Mutating a minibinder against an Hpt domain-containing protein

The target was an Hpt domain-containing protein from Micrococcaceae.

Target sequence: MPSGGDEPDGRGVPAPGPDGTGDGQNLPLVDTGVLQDLEDQLGRADLATNFVKDYAALWDQRERRLAVSLADEDCDAALDAVISLRVSSAMVGARRLAGLAQALERAVRKGDLSRGCSVLGQISLHGRATVTELEIDYLRQRA

Starting binder sequence: MSEEMKEQVKFVAEKMREGKSIDEIVEEFKERFPEFASEFKDDEELRRLLRSYIRQISILIRRLQ

All structures and binding effects here were predicted by computer, not measured in a laboratory.

Design 1. With E45->Q/Y53->F/I59->V, predicted binding deteriorated sharply from the starting binder, which remained the reference. In the binder's fourth helix, E45 had formed a salt bridge with target R109, Y53 had touched target V87, and I59 had rested against target F51 and D54. Losing a charge and trimming two side chains may have weakened these contacts, but the variant could not be placed reliably on the target.

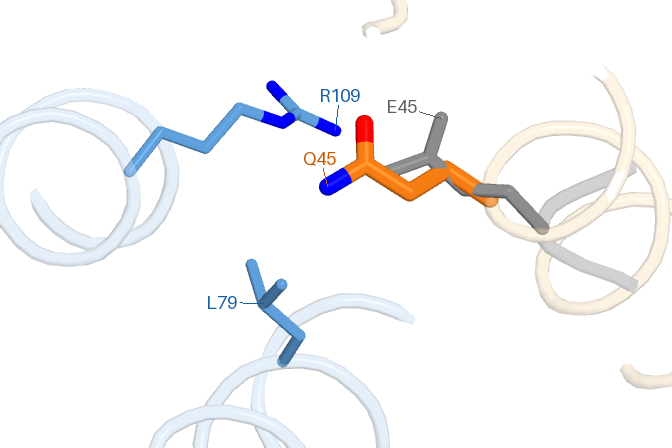
E45->Q near target L79 and R109, with the old side chain gray, the new one orange and target residues blue. Only one of the repeated predictions is pictured each time, with dashes for its possible hydrogen bonds; a bond that most other predictions lack is treated as absent in the text.

Design 2. What K6->R/R48->Y/S52->A/Q56->E did to predicted binding was reduce it. Binder R6 kept the salt bridge to target D37, Y48 gave up those to target D76 and D80, and A52 met target I83, S84 and V87. Binder E56 paired with target R62 but left target F51 and M91, suggesting that a charge suited this partly oily spot poorly.

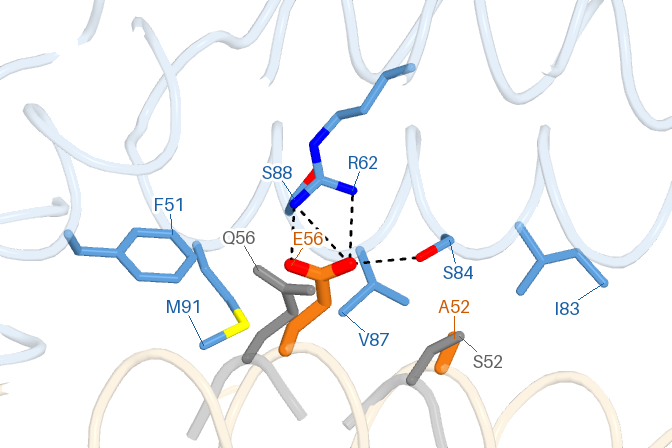
Q56->E and S52->A among target F51, R62, I83, V87 and M91.

Design 3. For M5->D/K6->E/K10->H/I57->K, the computed result was a large loss of binding, with no trustworthy model of the complex. Binder M5 had lain against target V87 and A90, and K6 had paired with target D37. The mutations plausibly put a charge on a nonpolar patch and turned an attraction into repulsion.

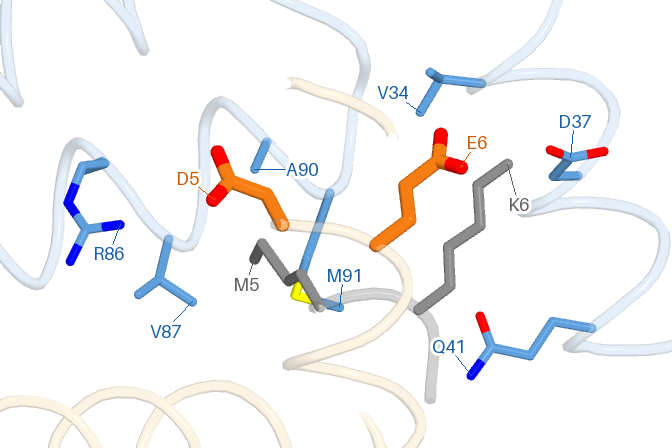
M5->D and K6->E near target D37, Q41, V87 and A90.

Design 4. With S52->W/Y53->V/I61->W/R63->L, affinity was expected to fall steeply. Binder S52 and Y53 had both leaned on target V87, and I61 on target L42. Two bulky tryptophans may have crowded the interface, although the new arrangement was too uncertain to tell.

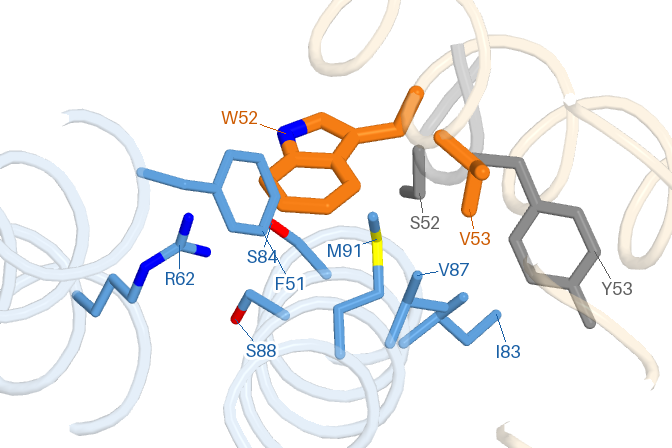
S52->W and Y53->V around target I83, S84 and V87.

Design 5. E44->K/R48->Y/L64->A: a much better predicted binder, and the new reference. Binder E44 had lacked a steady partner, whereas K44 formed a salt bridge with target D76. Binder Y48 gave up arginine's bridges to target D76 and D80 and lay against target L79, D80 and I83, while A64, like the leucine before it, only grazed target R44. A positive charge beside an aromatic ring probably suited this patch of acidic and oily residues.

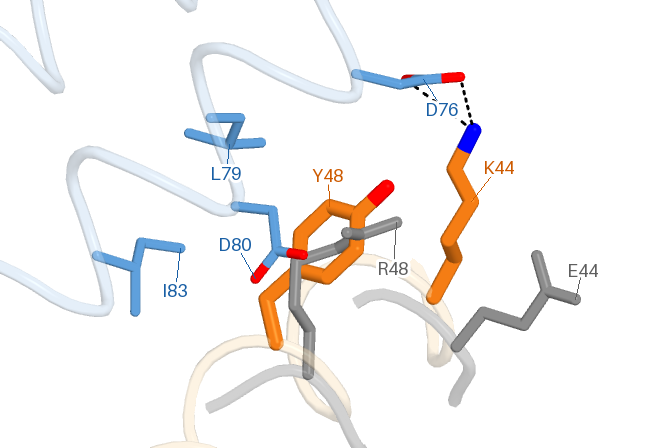
R48->Y and E44->K beside target D76, L79, D80 and I83.

Design 6. After S52->A/S58->N/R63->H, the modelled interface was plausibly more stable, and this became the reference. Binder H63 kept arginine's contact with target N50 and added a hydrogen bond to target D54, while neighboring A64 settled against target L47. Binder A52 still touched target V87, and position 58 still had no steady partner. The hydrogen bond may have helped, but no mutation was tested alone.

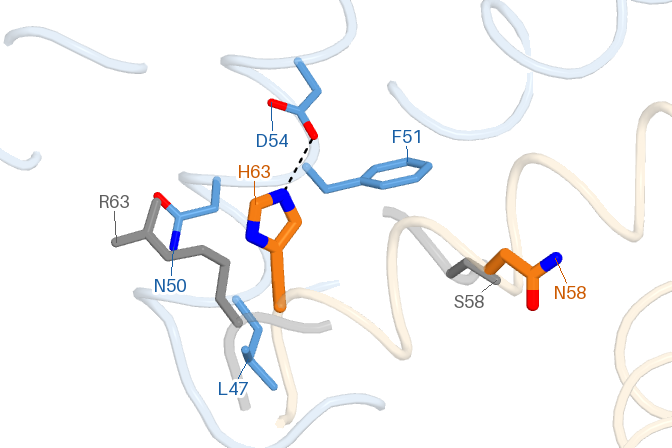
R63->H and S58->N with target L47, N50, F51 and D54.

Design 7. Under M1->F/R55->K/L60->Y, predicted binding deteriorated greatly. Binder F1 and Y60 both reached more hydrophobic target residues than their predecessors, but K55 sat close to the positive charges of target R62 and R65. Binder A64 also lost target L47, which Y60 now touched. Repulsion or crowding could have outweighed the added packing.

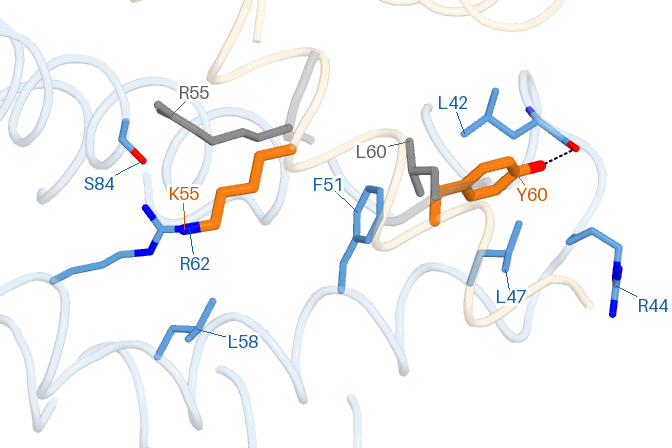
L60->Y and R55->K near target L42, L47, F51 and R62.

Design 8. E45->D/Y53->L/A64->M did essentially nothing to predicted binding, so the reference stood. The shorter binder D45 preserved the salt bridge to target R109 but let go of target L79. Binder L53 only brushed target V87, and M64 kept the contact with target L47. Extra contacts from binder Y48 and A52 may have offset the losses.

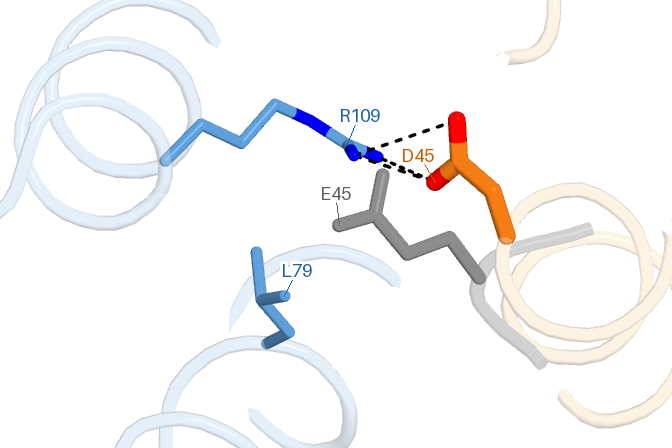
E45->D beside target L79 and R109.

Design 9. For M1->Q/A52->Q/A64->M, the result was a heavy loss in computed binding. Binder Q1 lost methionine's hold on target M91, Q52 reached target I83 as well as V87, and M64 moved from target L47 to R44. The whole binder shifted, separating its K44 from target D76. Perhaps glutamine was too long for position 52 or too polar for position 1.

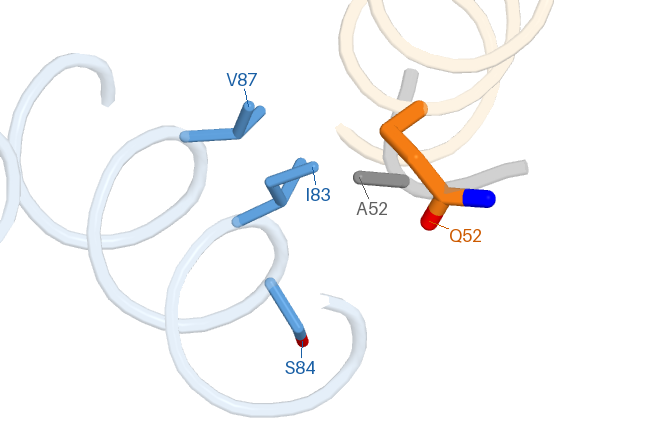
A52->Q beside target I83, S84 and V87.

Design 10. Given A52->T/L60->Y/H63->R, affinity was predicted to drop substantially. Restoring arginine at binder position 63 removed the hydrogen bond to target D54, while T52 added contact with target S84. As in design 7, binder Y60 reached target L47 and A64 lost it, hinting that tyrosine fitted this hydrophobic patch less well than leucine.

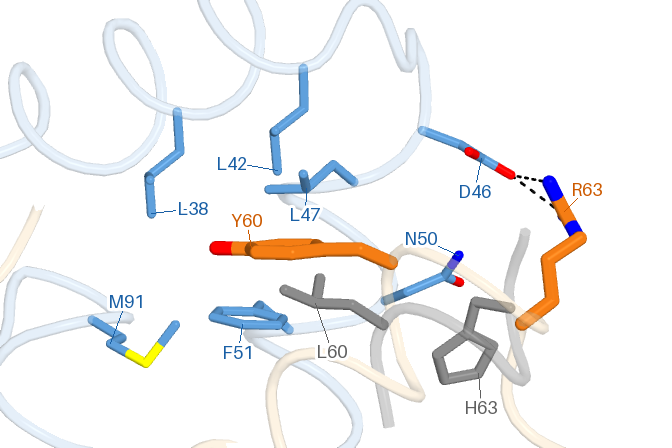
L60->Y and H63->R among target L42, L47, N50 and F51.

Design 11. L49->H/A52->S/I59->F/H63->Y: a far weaker binder in the prediction. Binder H49 traded hydrophobic contact with target I83 for a hydrogen bond to target R86, and Y63 lost histidine's hydrogen bond to target D54. Either change could have been costly. Binder S52 and F59 kept the same partners as before.

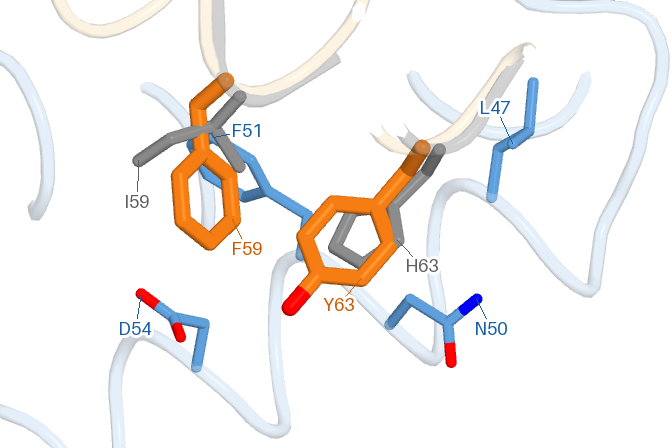
H63->Y and I59->F near target N50, F51 and D54.

Design 12. After Q56->F/H63->N/A64->L, the modelled interface was plausibly much less stable. Binder F56 retained target F51 and M91 but lost target S88, and N63 made only glancing contacts, without the hydrogen bond to target D54. Binder L64 stayed on target L47, but L60 came away from target F51, possibly displaced by the new ring.

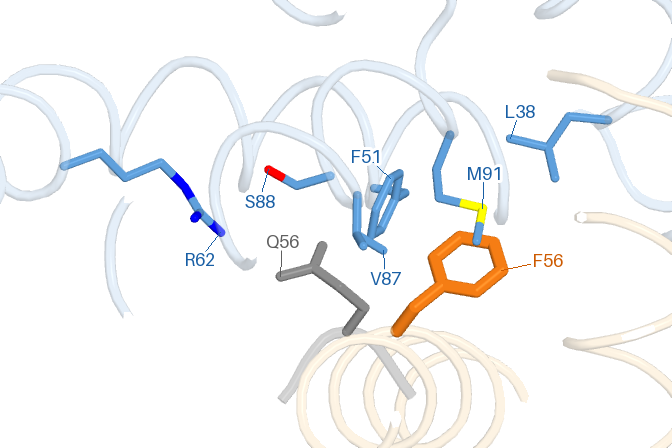
Q56->F among target F51, V87, S88 and M91.

Design 13. With Y48->Q/Y53->A/R55->V/Q56->A, predicted binding deteriorated severely, and no dependable placement emerged. Binder Y48 had covered target L79, D80 and I83, Y53 had met target V87, and Q56 had nestled among target F51, S88 and M91. Shrinking all three probably removed too much packing surface.

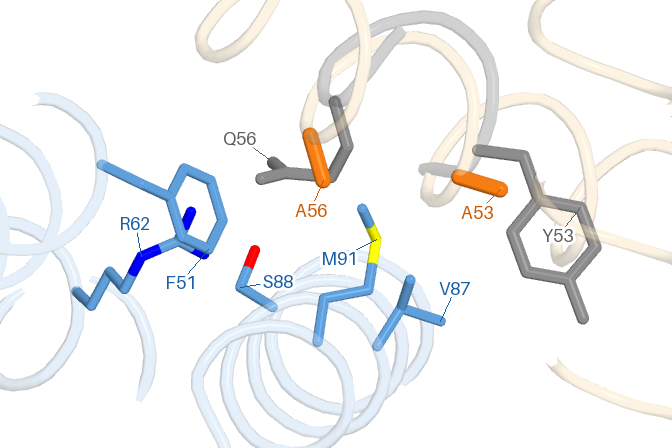
Q56->A and Y53->A near target F51, V87, S88 and M91.

Design 14. What Y48->N/Q56->W/A64->Q did to computed binding was reduce it drastically. The complex was too uncertain for its contacts to explain why. Asparagine may have been too small to replace the binder's tyrosine against target L79 and I83, and tryptophan too large for the space beside target F51 and M91.

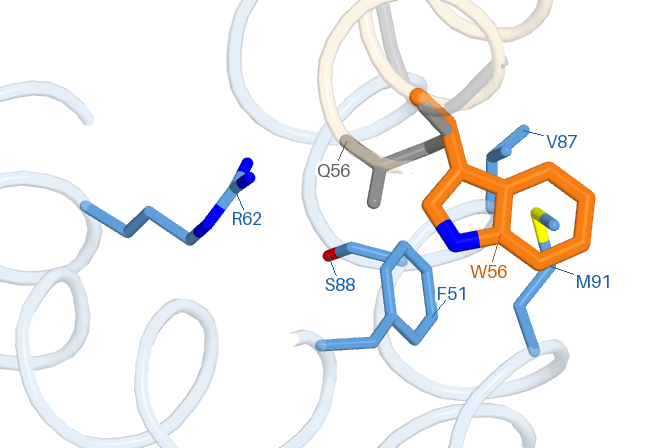
Q56->W, laid onto the reference's pose, near target F51, S88 and M91.

Design 15. For K44->H/R55->D/I61->L/R62->K, predicted binding came out about level with the reference, which was kept. Binder H44 lost lysine's salt bridge to target D76, while K62 gained one to target D54, so the two may have cancelled. Binder D55 and L61 had no lasting target contacts.

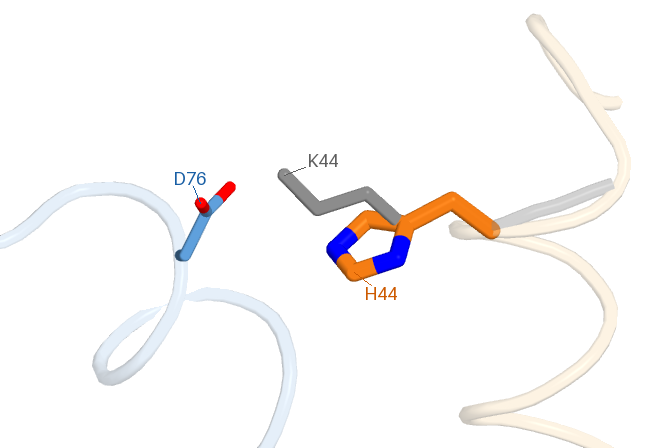
K44->H beside target D76.

Design 16. With R32->E/F36->A/E39->L/R51->K, affinity was expected to increase, and these mutations were carried forward. None of the four old side chains had held a steady target contact. Binder K51 now formed a salt bridge with target D80, L39 skimmed target R109, and E32 and A36 remained without partners. The bridge offered the simplest explanation, though its effect was not isolated.

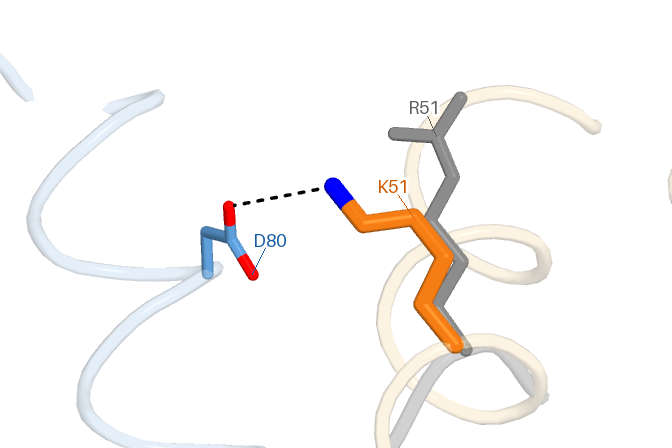
R51->K beside target D80.

Design 16 was the best overall, combining the mutations of designs 5, 6 and 16, and was predicted to bind far better than the starting binder.

Final binder sequence: MSEEMKEQVKFVAEKMREGKSIDEIVEEFKEEFPEAASLFKDDKELRYLLKAYIRQINILIRHAQ

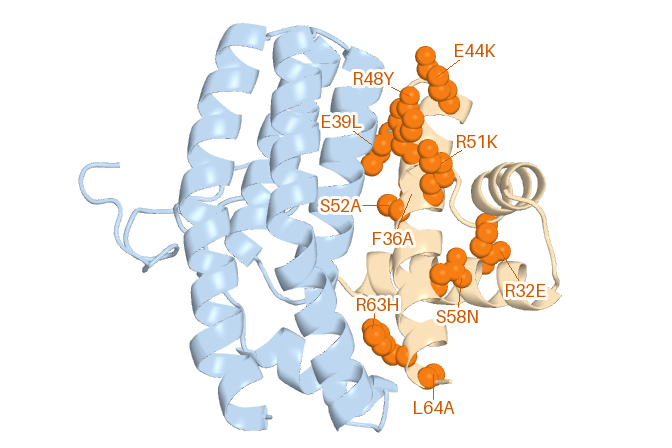
The final complex, with the target pale blue, the binder pale orange and side chains that differ from the start as orange spheres.

Against this target, the predictions favored a binder whose fourth helix combined close packing with matched charges. The packing came from an aromatic Y48 and aliphatic L49 on target I83, a small A52 and larger Y53 on target V87, and a neutral Q56 with aliphatic I59 and L60 around target F51. Binder M1 and M5 added nonpolar contact with target A90. Around these, positive side chains at binder positions 6, 44, 51 and 62 paired with target D37, D76, D80 and D54, respectively. An acid at binder position 45 met target R109, and binder H63 hydrogen-bonded to target D54.

The predictions disfavored designs with a charge or large ring at binder position 56, tyrosine at 60, smaller polar residues at 48, or acids at 5 and 6. Because mutations always came in groups, each of these preferences remained an inference.